A lone tryptophan sits in a loop at this site on spermidine synthase from flowering plants (Mesangiospermae). The site also takes in a strand running from a lysine through hydrophobic residues, and several helices. The binder is a 63-residue minibinder.

Target sequence: MAAENVAADLPVKRQREEEEEDQQNGLSQNDSSTPQGLSAVIPGWFSEISPMWPGEAHSLKVEKILFQGRSDYQNVMVFQSSTYGKVLVLDGVIQLTERDECAYQEMITHLPLCSIPNPKKVLVIGGGDGGVLREVSRHSSVEKIDICEIDKMVVDVSKEFFPDIAVGFEDPRVSLHIGDGVAFFEGSSRRIL

Starting binder: MENSYAVIIQRGGDSIVLFRDDDDWTAILMHRGRVRIYRDIPIDDLEDILEFVLEEFEEFRRR

A model of the two together, with the target as the first chain:
């Protein structure tokens, strides 16, 4: 499973199949003939396709589209899946599902914070769904949590459709900054250090 | 320990984690189940370390 071949026809390349699906997948998803990753071949399914791995798609059955819009930065979709709960999609790329987001959020948060004896300050760039904030909040030594998310729509949609994840925004140590993460990072480096 | 700091960059299913216990930065790049770790990065400036890891991540995810 983990070493899944991209084309499923070239076993010799199996150990290199773990490739990125970002901008190339977004190109396929941004085609005007196929709105935001909804499958034209299998009606009622959402498919994430990566140009890095042609011939493969990761598909989830769509029970209902709950939100569909475009921010200044990206297309945002939320749908109810048959088996994964609600699913957040940005520019045709699945960002999280209610079924499996916890393991990912826990890993990227607790790995670094448990590697520091008493973490005091955390900066999150992106993460507008609030899941990392939820996990950072479990660390009592942390005194300040800054999050910089460029796309306000992601935050608003997450609070509306994923309240059990966006609960992370409710921690009083959290300061939300809507804007470019690089610009925020440069302006706040003196306070952090 | 007073300067303990973590930076978590999250975009799509990808993540970059940076953390510093004193003077040494550690970076962990994560893409689709693959992990690459940089230890004792000889870059002290926070802005420069971020630029470095973002460039390294682009090469990492293309592999």
């Amino acid at each position: 499973m983990a070493a899944e071949n991209v084309a499923a026809d070239l076993p010799v390349k199996r150990q290199r199949e773990e490739e990125e699906e970002d901008q190339q997948n977004g190109l396929s998803q941004n085609d005007s003939s196929t709105p935001q990753g909804l499958s034209a071949v299998i009606p009622g399914w959402f498919s994430e396709i990566s140009p890095m791995w042609p011939g493969e798609a990761h598909s989830l059955k769509v029970e209902k589209i709950l939100f569909q819009g475009r921010s200044d930065y990206q297309n945002v979709m939320v749908f109810q899946s048959s088996t994964y709960g609600k699913v957040l999609v940005l520019d045709g790329v699945i960002q999280l599902t209610e079924r499996d987001e916890c393991a990912y959020q826990e890993m990227i948060t607790h790995l670094p914070l448990c590697s520091i004896p008493n973490p005091k300050k955390v900066l999150v760039i992106g993460g507008g769904d609030g899941g990392v904030l939820r996990e950072v909040s479990r660390h009592s030594s942390v005194e300040k949590i800054d999050i910089c998310e460029i796309d306000k729509m992601v935050v608003d949609v997450s609070k509306e459709f994923f309240p059990d994840i966006a609960v992370g925004f409710e921690d009083p140590r959290v300061s939300l900054h809507i804007g470019d993460g690089v610009a925020f990072f440069e302006g706040s480096s003196r306070r952090i250090l | 320990m007073e300067n303990s700091y973590a930076v978590i960059i999250q975009r799509g299913g990808d993540s970059i984690v940076l953390f510093r216990d004193d003077d040494d930065w550690t970076a962990i790049l994560m893409h689709r189940g693959r992990v690459r770790i940089y230890r004792d990065i000889p870059i002290d400036d926070l802005e420069d370390i971020l630029e470095f890891v973002l460039e390294e991540f682009e090469e990492f995810r293309r592999r």

Every structure and every verdict on binding here comes from calculation, not experiment. At the start, the binder's first strand pairs with the target's Lys121 to Ile125, its sheet covers the target helix bearing Ile108, and its helix lies against the target's Phe185. All mutations are in the binder, and each design is compared with the running best.

What does R20M+R61K do to the starting design?

Prediction: The pair is neutral and is not kept. Binder residue 20 only grazes the target's Ile116 as either arginine or methionine, and residue 61 makes no lasting contact before or after.

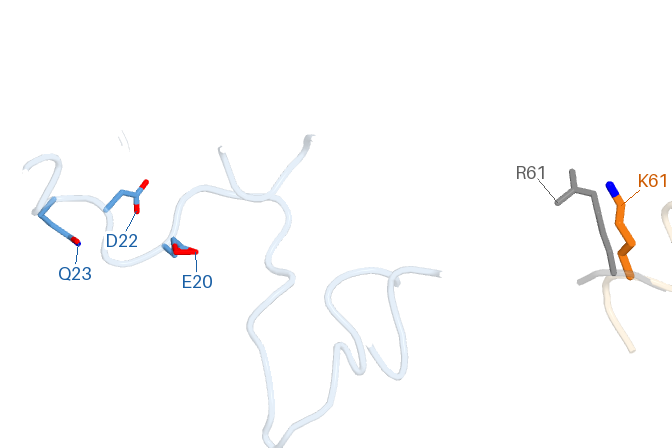
R61K near target Glu20, Asp22 and Gln23, with the old side chain gray, the new one orange and target residues blue. The close-ups each come from a single predicted structure, whose polar contacts are dashed; the discussion ignores those that don't recur across predictions.

How does Y5E+A6Q+R63Y compare?

Prediction: It ranks far worse. The binder's Tyr5 rests on target Lys121, Leu123 and Ile192, whereas glutamate merely brushes Lys121. Gln6 keeps the backbone pairing but puts a polar group against target Leu113, and residue 63 stays off the interface. Both changes near the target's strand plausibly suit its hydrophobic surface poorly.

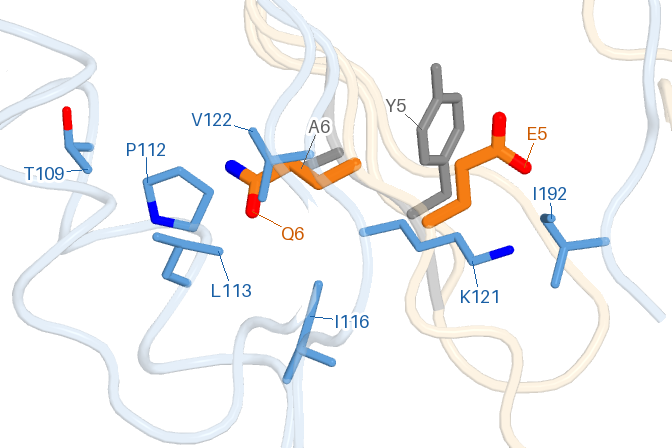
Y5E+A6Q with target Leu113, Lys121 and Ile192.

What follows from S15W+F19Q?

Prediction: Predicted affinity falls. Binder Trp15 adds target Tyr104 to its contact with Ile108, but Gln19 retains only Ile116 of the phenylalanine's patch on target Pro112, Ser115 and Ile116. The binder shifts, and its Gln10 loses a hydrogen bond to target Gln105. Either the added bulk or the lost ring could be responsible.

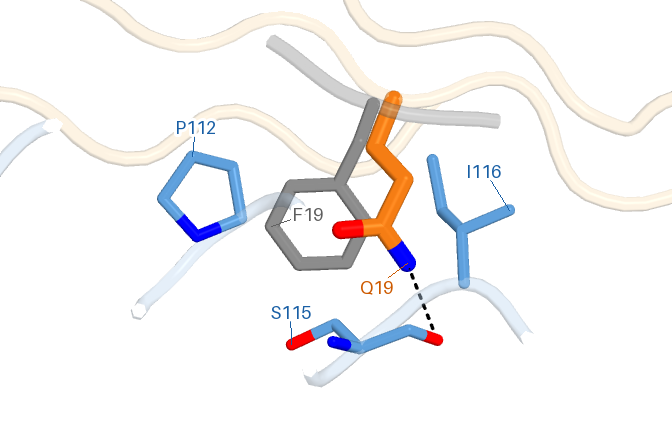
F19Q with target Pro112, Ser115 and Ile116.

How does D14L+F19Y fare?

Prediction: It is strongly disfavored by the calculation. Binder Tyr19 touches the same residues as phenylalanine, while Leu14 gives up the aspartate's faint contact with target Tyr104. A hydroxyl may be awkward on this mostly nonpolar patch, but the contacts do not explain so large a drop.

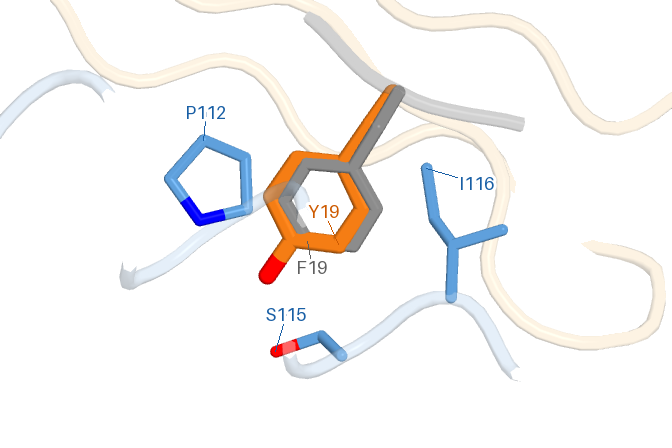
F19Y with target Pro112, Ser115 and Ile116.

What is the effect of Q10R+M30F?

Prediction: This design comes out ahead and becomes the running best. Binder Arg10 preserves the glutamine's hydrogen bond to target Gln105 and its backbone pairing with Ile125. It also packs against Val132 and forms a salt bridge with Asp129. Binder Phe30 covers target Met107 as well as Ile108. Charge pairing and broader hydrophobic cover may both contribute.

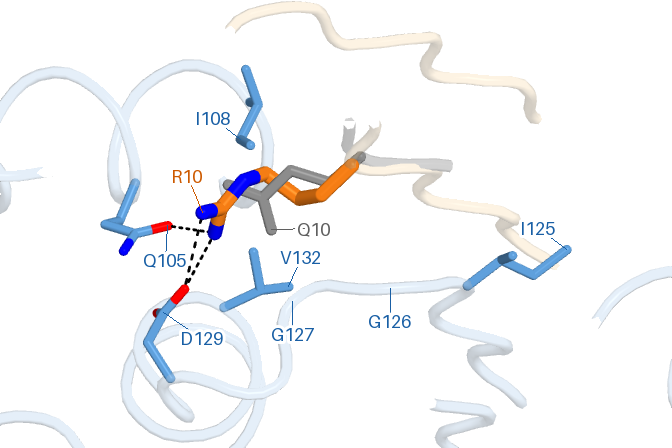
Q10R with target Gln105, Asp129 and Val132.

Building on that, where does D21E+H31F+L46F rank?

Prediction: It ranks worse. Each binder position keeps its target partner: residue 21 skims Ser115, residue 31 lies on Met52 and residue 46 on Phe185. The binder moves, but these contacts offer no clear cause for the decline.

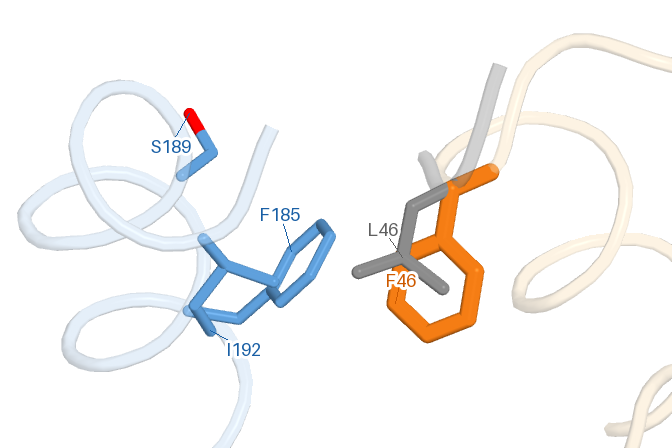
L46F with target Phe185, Ser189 and Ile192.

What happens with R10I+R20V+R62Y?

Prediction: Predicted affinity falls sharply. Binder Ile10 still packs on target Ile108, Gly127 and Val132, but it cannot form the Gln105 hydrogen bond or the Asp129 salt bridge. Binder residues 20 and 62 have little or no contact either way, so the lost polar interactions are the likeliest cause.

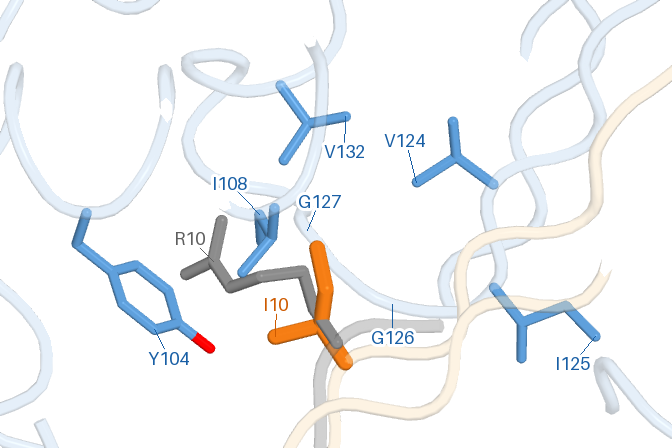
R10I with target Ile108, Gly127 and Val132.

How does A6F+G12P+R63M turn out?

Prediction: It ranks about level, and the running best stands. Binder Phe6 spreads across target Pro112, Leu113, Ile116, Pro119 and Val122. Binder Pro12 settles on target Gln95, and Met63 stays clear. As the binder shifts, its Ile8 and Val17 leave target Ile108, so gains and losses may cancel.

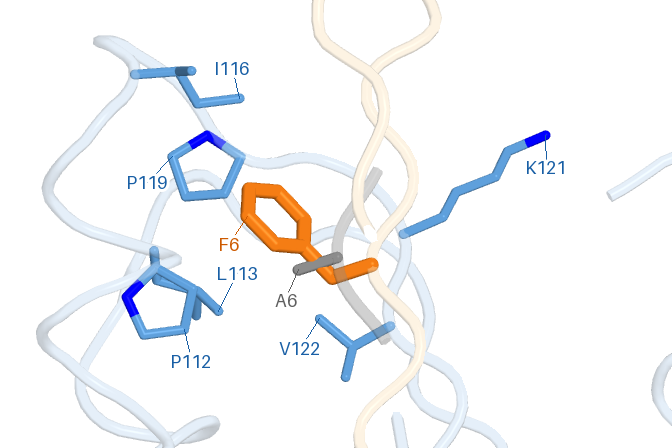
A6F with target Pro112, Leu113, Ile116 and Val122.

What about A6V+S15A+V35I?

Prediction: It is favored by the calculation, and all three mutations carry forward. Binder Val6, whose branched side chain suits a strand, packs on target Leu113 and Ile116. Ala15 stays on target Ile108 but loses the serine's hydrogen bond to Tyr104, while Ile35 lightly touches target Met107 and Leu111.

Binder Ile8 and Val17 again leave target Ile108, but now binder Tyr5 gains target Val122 and a hydrogen bond to Asp146. The benefit may come from this reseating, and no single mutation can be credited.

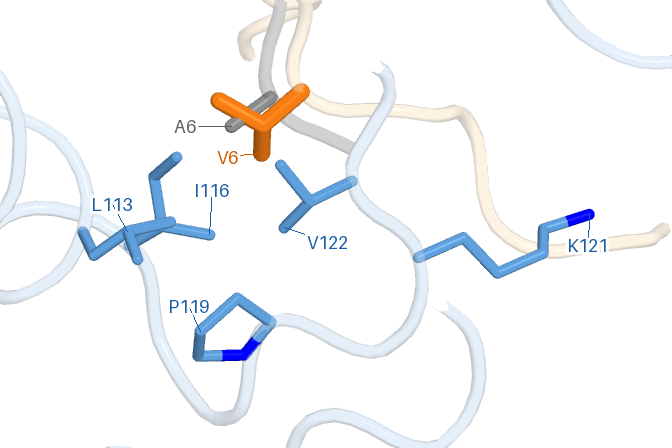
A6V with target Leu113, Ile116 and Val122.

From this new running best, what does S4D+Y5L do?

Prediction: It comes out behind. Binder Asp4 gains backbone hydrogen bonds to target Lys120 and Lys121. Leu5, however, holds only Lys121, giving up the tyrosine's packing on target Val122, Leu123, Arg191 and Ile192 and its bond to Asp146. The extra backbone pairing apparently cannot compensate.

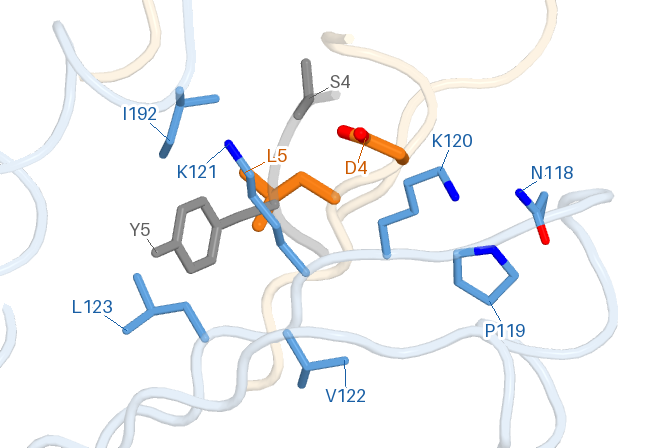
S4D+Y5L with target Lys120, Lys121, Leu123 and Ile192.

Where does R20F+E47R+R61E land?

Prediction: The set is predicted to be deleterious. Replacing binder Glu47 removes a like charge beside target Glu186, but Arg47 makes no steady contact there. Binder Glu61 loses the arginine's packing on target Met52, and Phe20 finds no partner. The binder helix also slips off target Val182 and Leu193, which may outweigh any relief of repulsion.

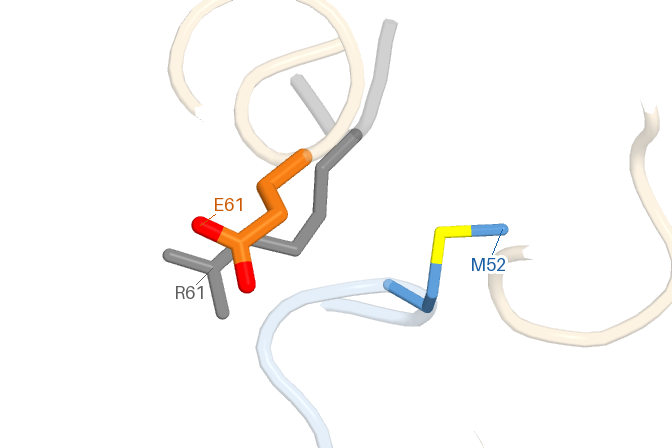
R61E with target Met52.

How does G13R+R20F perform?

Prediction: It ranks worse. Binder Arg13 forms a salt bridge with target Asp100 and packs on Tyr104, in place of the glycine's backbone hydrogen bond to that tyrosine. Phe20 hardly reaches target Ile116. Elsewhere, binder Tyr5 loses target Val122 and Asp146, and Val6 loses Ile116. The loop may need glycine's flexibility to keep the binder seated.

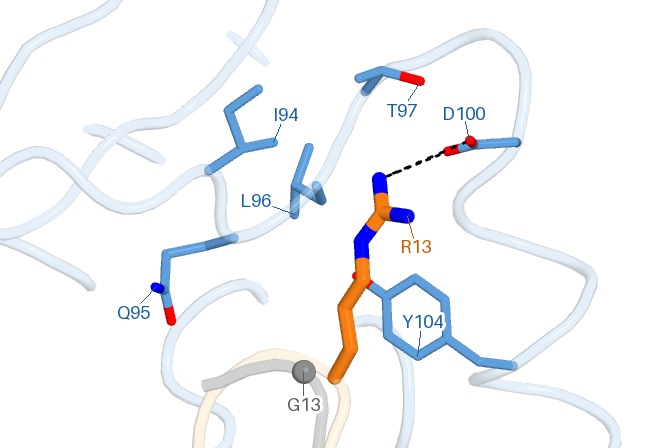
G13R with target Asp100 and Tyr104.

What comes of F30V+R61W?

Prediction: It comes out far behind. Binder Phe30 covers target Met107, Ile108 and Leu111, while the shorter valine just grazes Tyr104. Binder Trp61 loses target Met52, and Tyr5 loses its bond to target Asp146. Uncovering the hydrophobic helix face is probably the main cost, though the mutations are not tested separately.

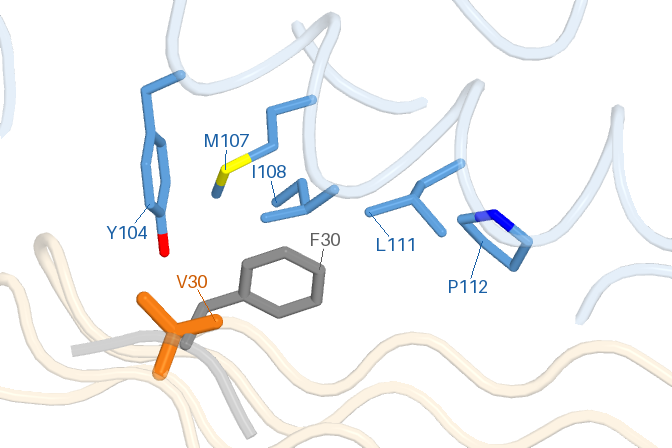
F30V with target Tyr104, Met107, Ile108 and Leu111.

What is the result of N3E+Y5L?

Prediction: The calculation disfavors it. Binder Glu3 forms a salt bridge with target Lys121, where asparagine made a backbone hydrogen bond. Leu5 keeps target Lys121, Val122 and Ile192, but loses Leu123, Arg191 and Asp146. Leucine seems to lack both the reach of the ring and the hydroxyl that this spot can use.

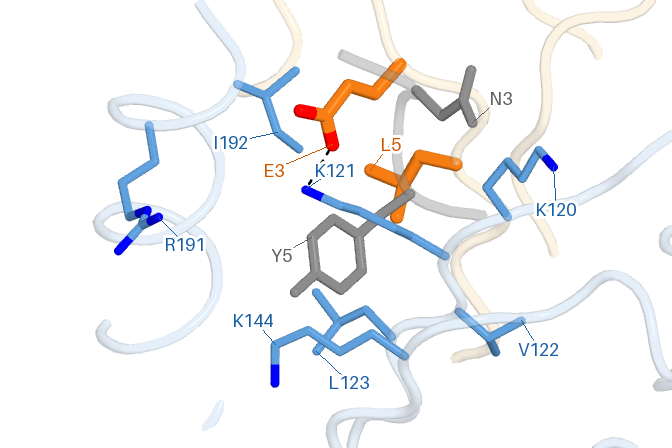
N3E+Y5L with target Lys121, Val122, Leu123 and Ile192.

How does S4D+Y5L+E47R compare?

Prediction: Predicted affinity falls. Binder Asp4 again pairs with the backbone of target Lys120 and Lys121, and Leu5 holds only Lys121 and Ile192. This time Arg47 packs against target Glu186, though without a salt bridge. Reversing that charge does not rescue the design, and the missing tyrosine remains the likely weakness.

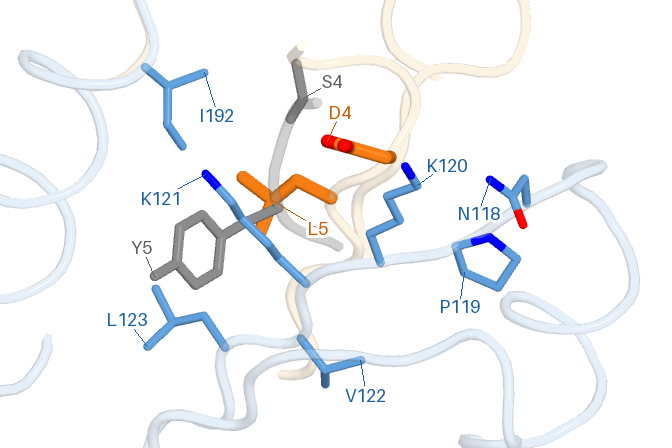
S4D+Y5L with target Lys120, Lys121 and Ile192.

The best design overall combines Q10R+M30F with A6V+S15A+V35I. It ranks far better than the start in the prediction, and its interface is modelled with confidence.

Final binder: MENSYVVIIRRGGDAIVLFRDDDDWTAILFHRGRIRIYRDIPIDDLEDILEFVLEEFEEFRRR

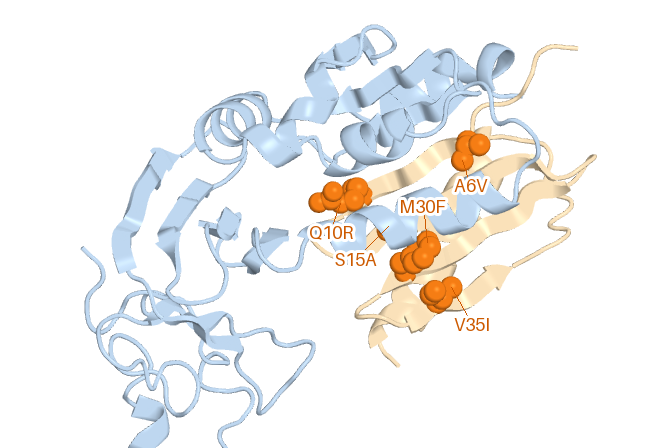
The whole final complex, target pale blue and binder pale orange, with side chains that differ from the start as orange spheres.

The predictions favor a binder strand that pairs with the backbone of target Lys121, Leu123 and Ile125. Along it, they favor tyrosine at binder position 5, packing on target Leu123 and Ile192 and bonding to Asp146. Position 6 suits a compact hydrophobic residue against target Leu113 and Ile116, and position 10 an arginine reaching target Gln105 and Asp129.

On the neighboring strands, they favor phenylalanine at binder position 30 over target Met107, Ile108 and Leu111, phenylalanine at 19 on target Ile116, and a small residue at 15. The binder's helix adds aliphatic cover for target Phe185 through Leu46, Ile49 and Leu50.

Because mutations come in groups, these preferences are inferences. The calculations argue against replacing the binder's aromatic residues at 5, 19 and 30, removing the polar head at 10, or accepting a new salt bridge at the expense of established packing.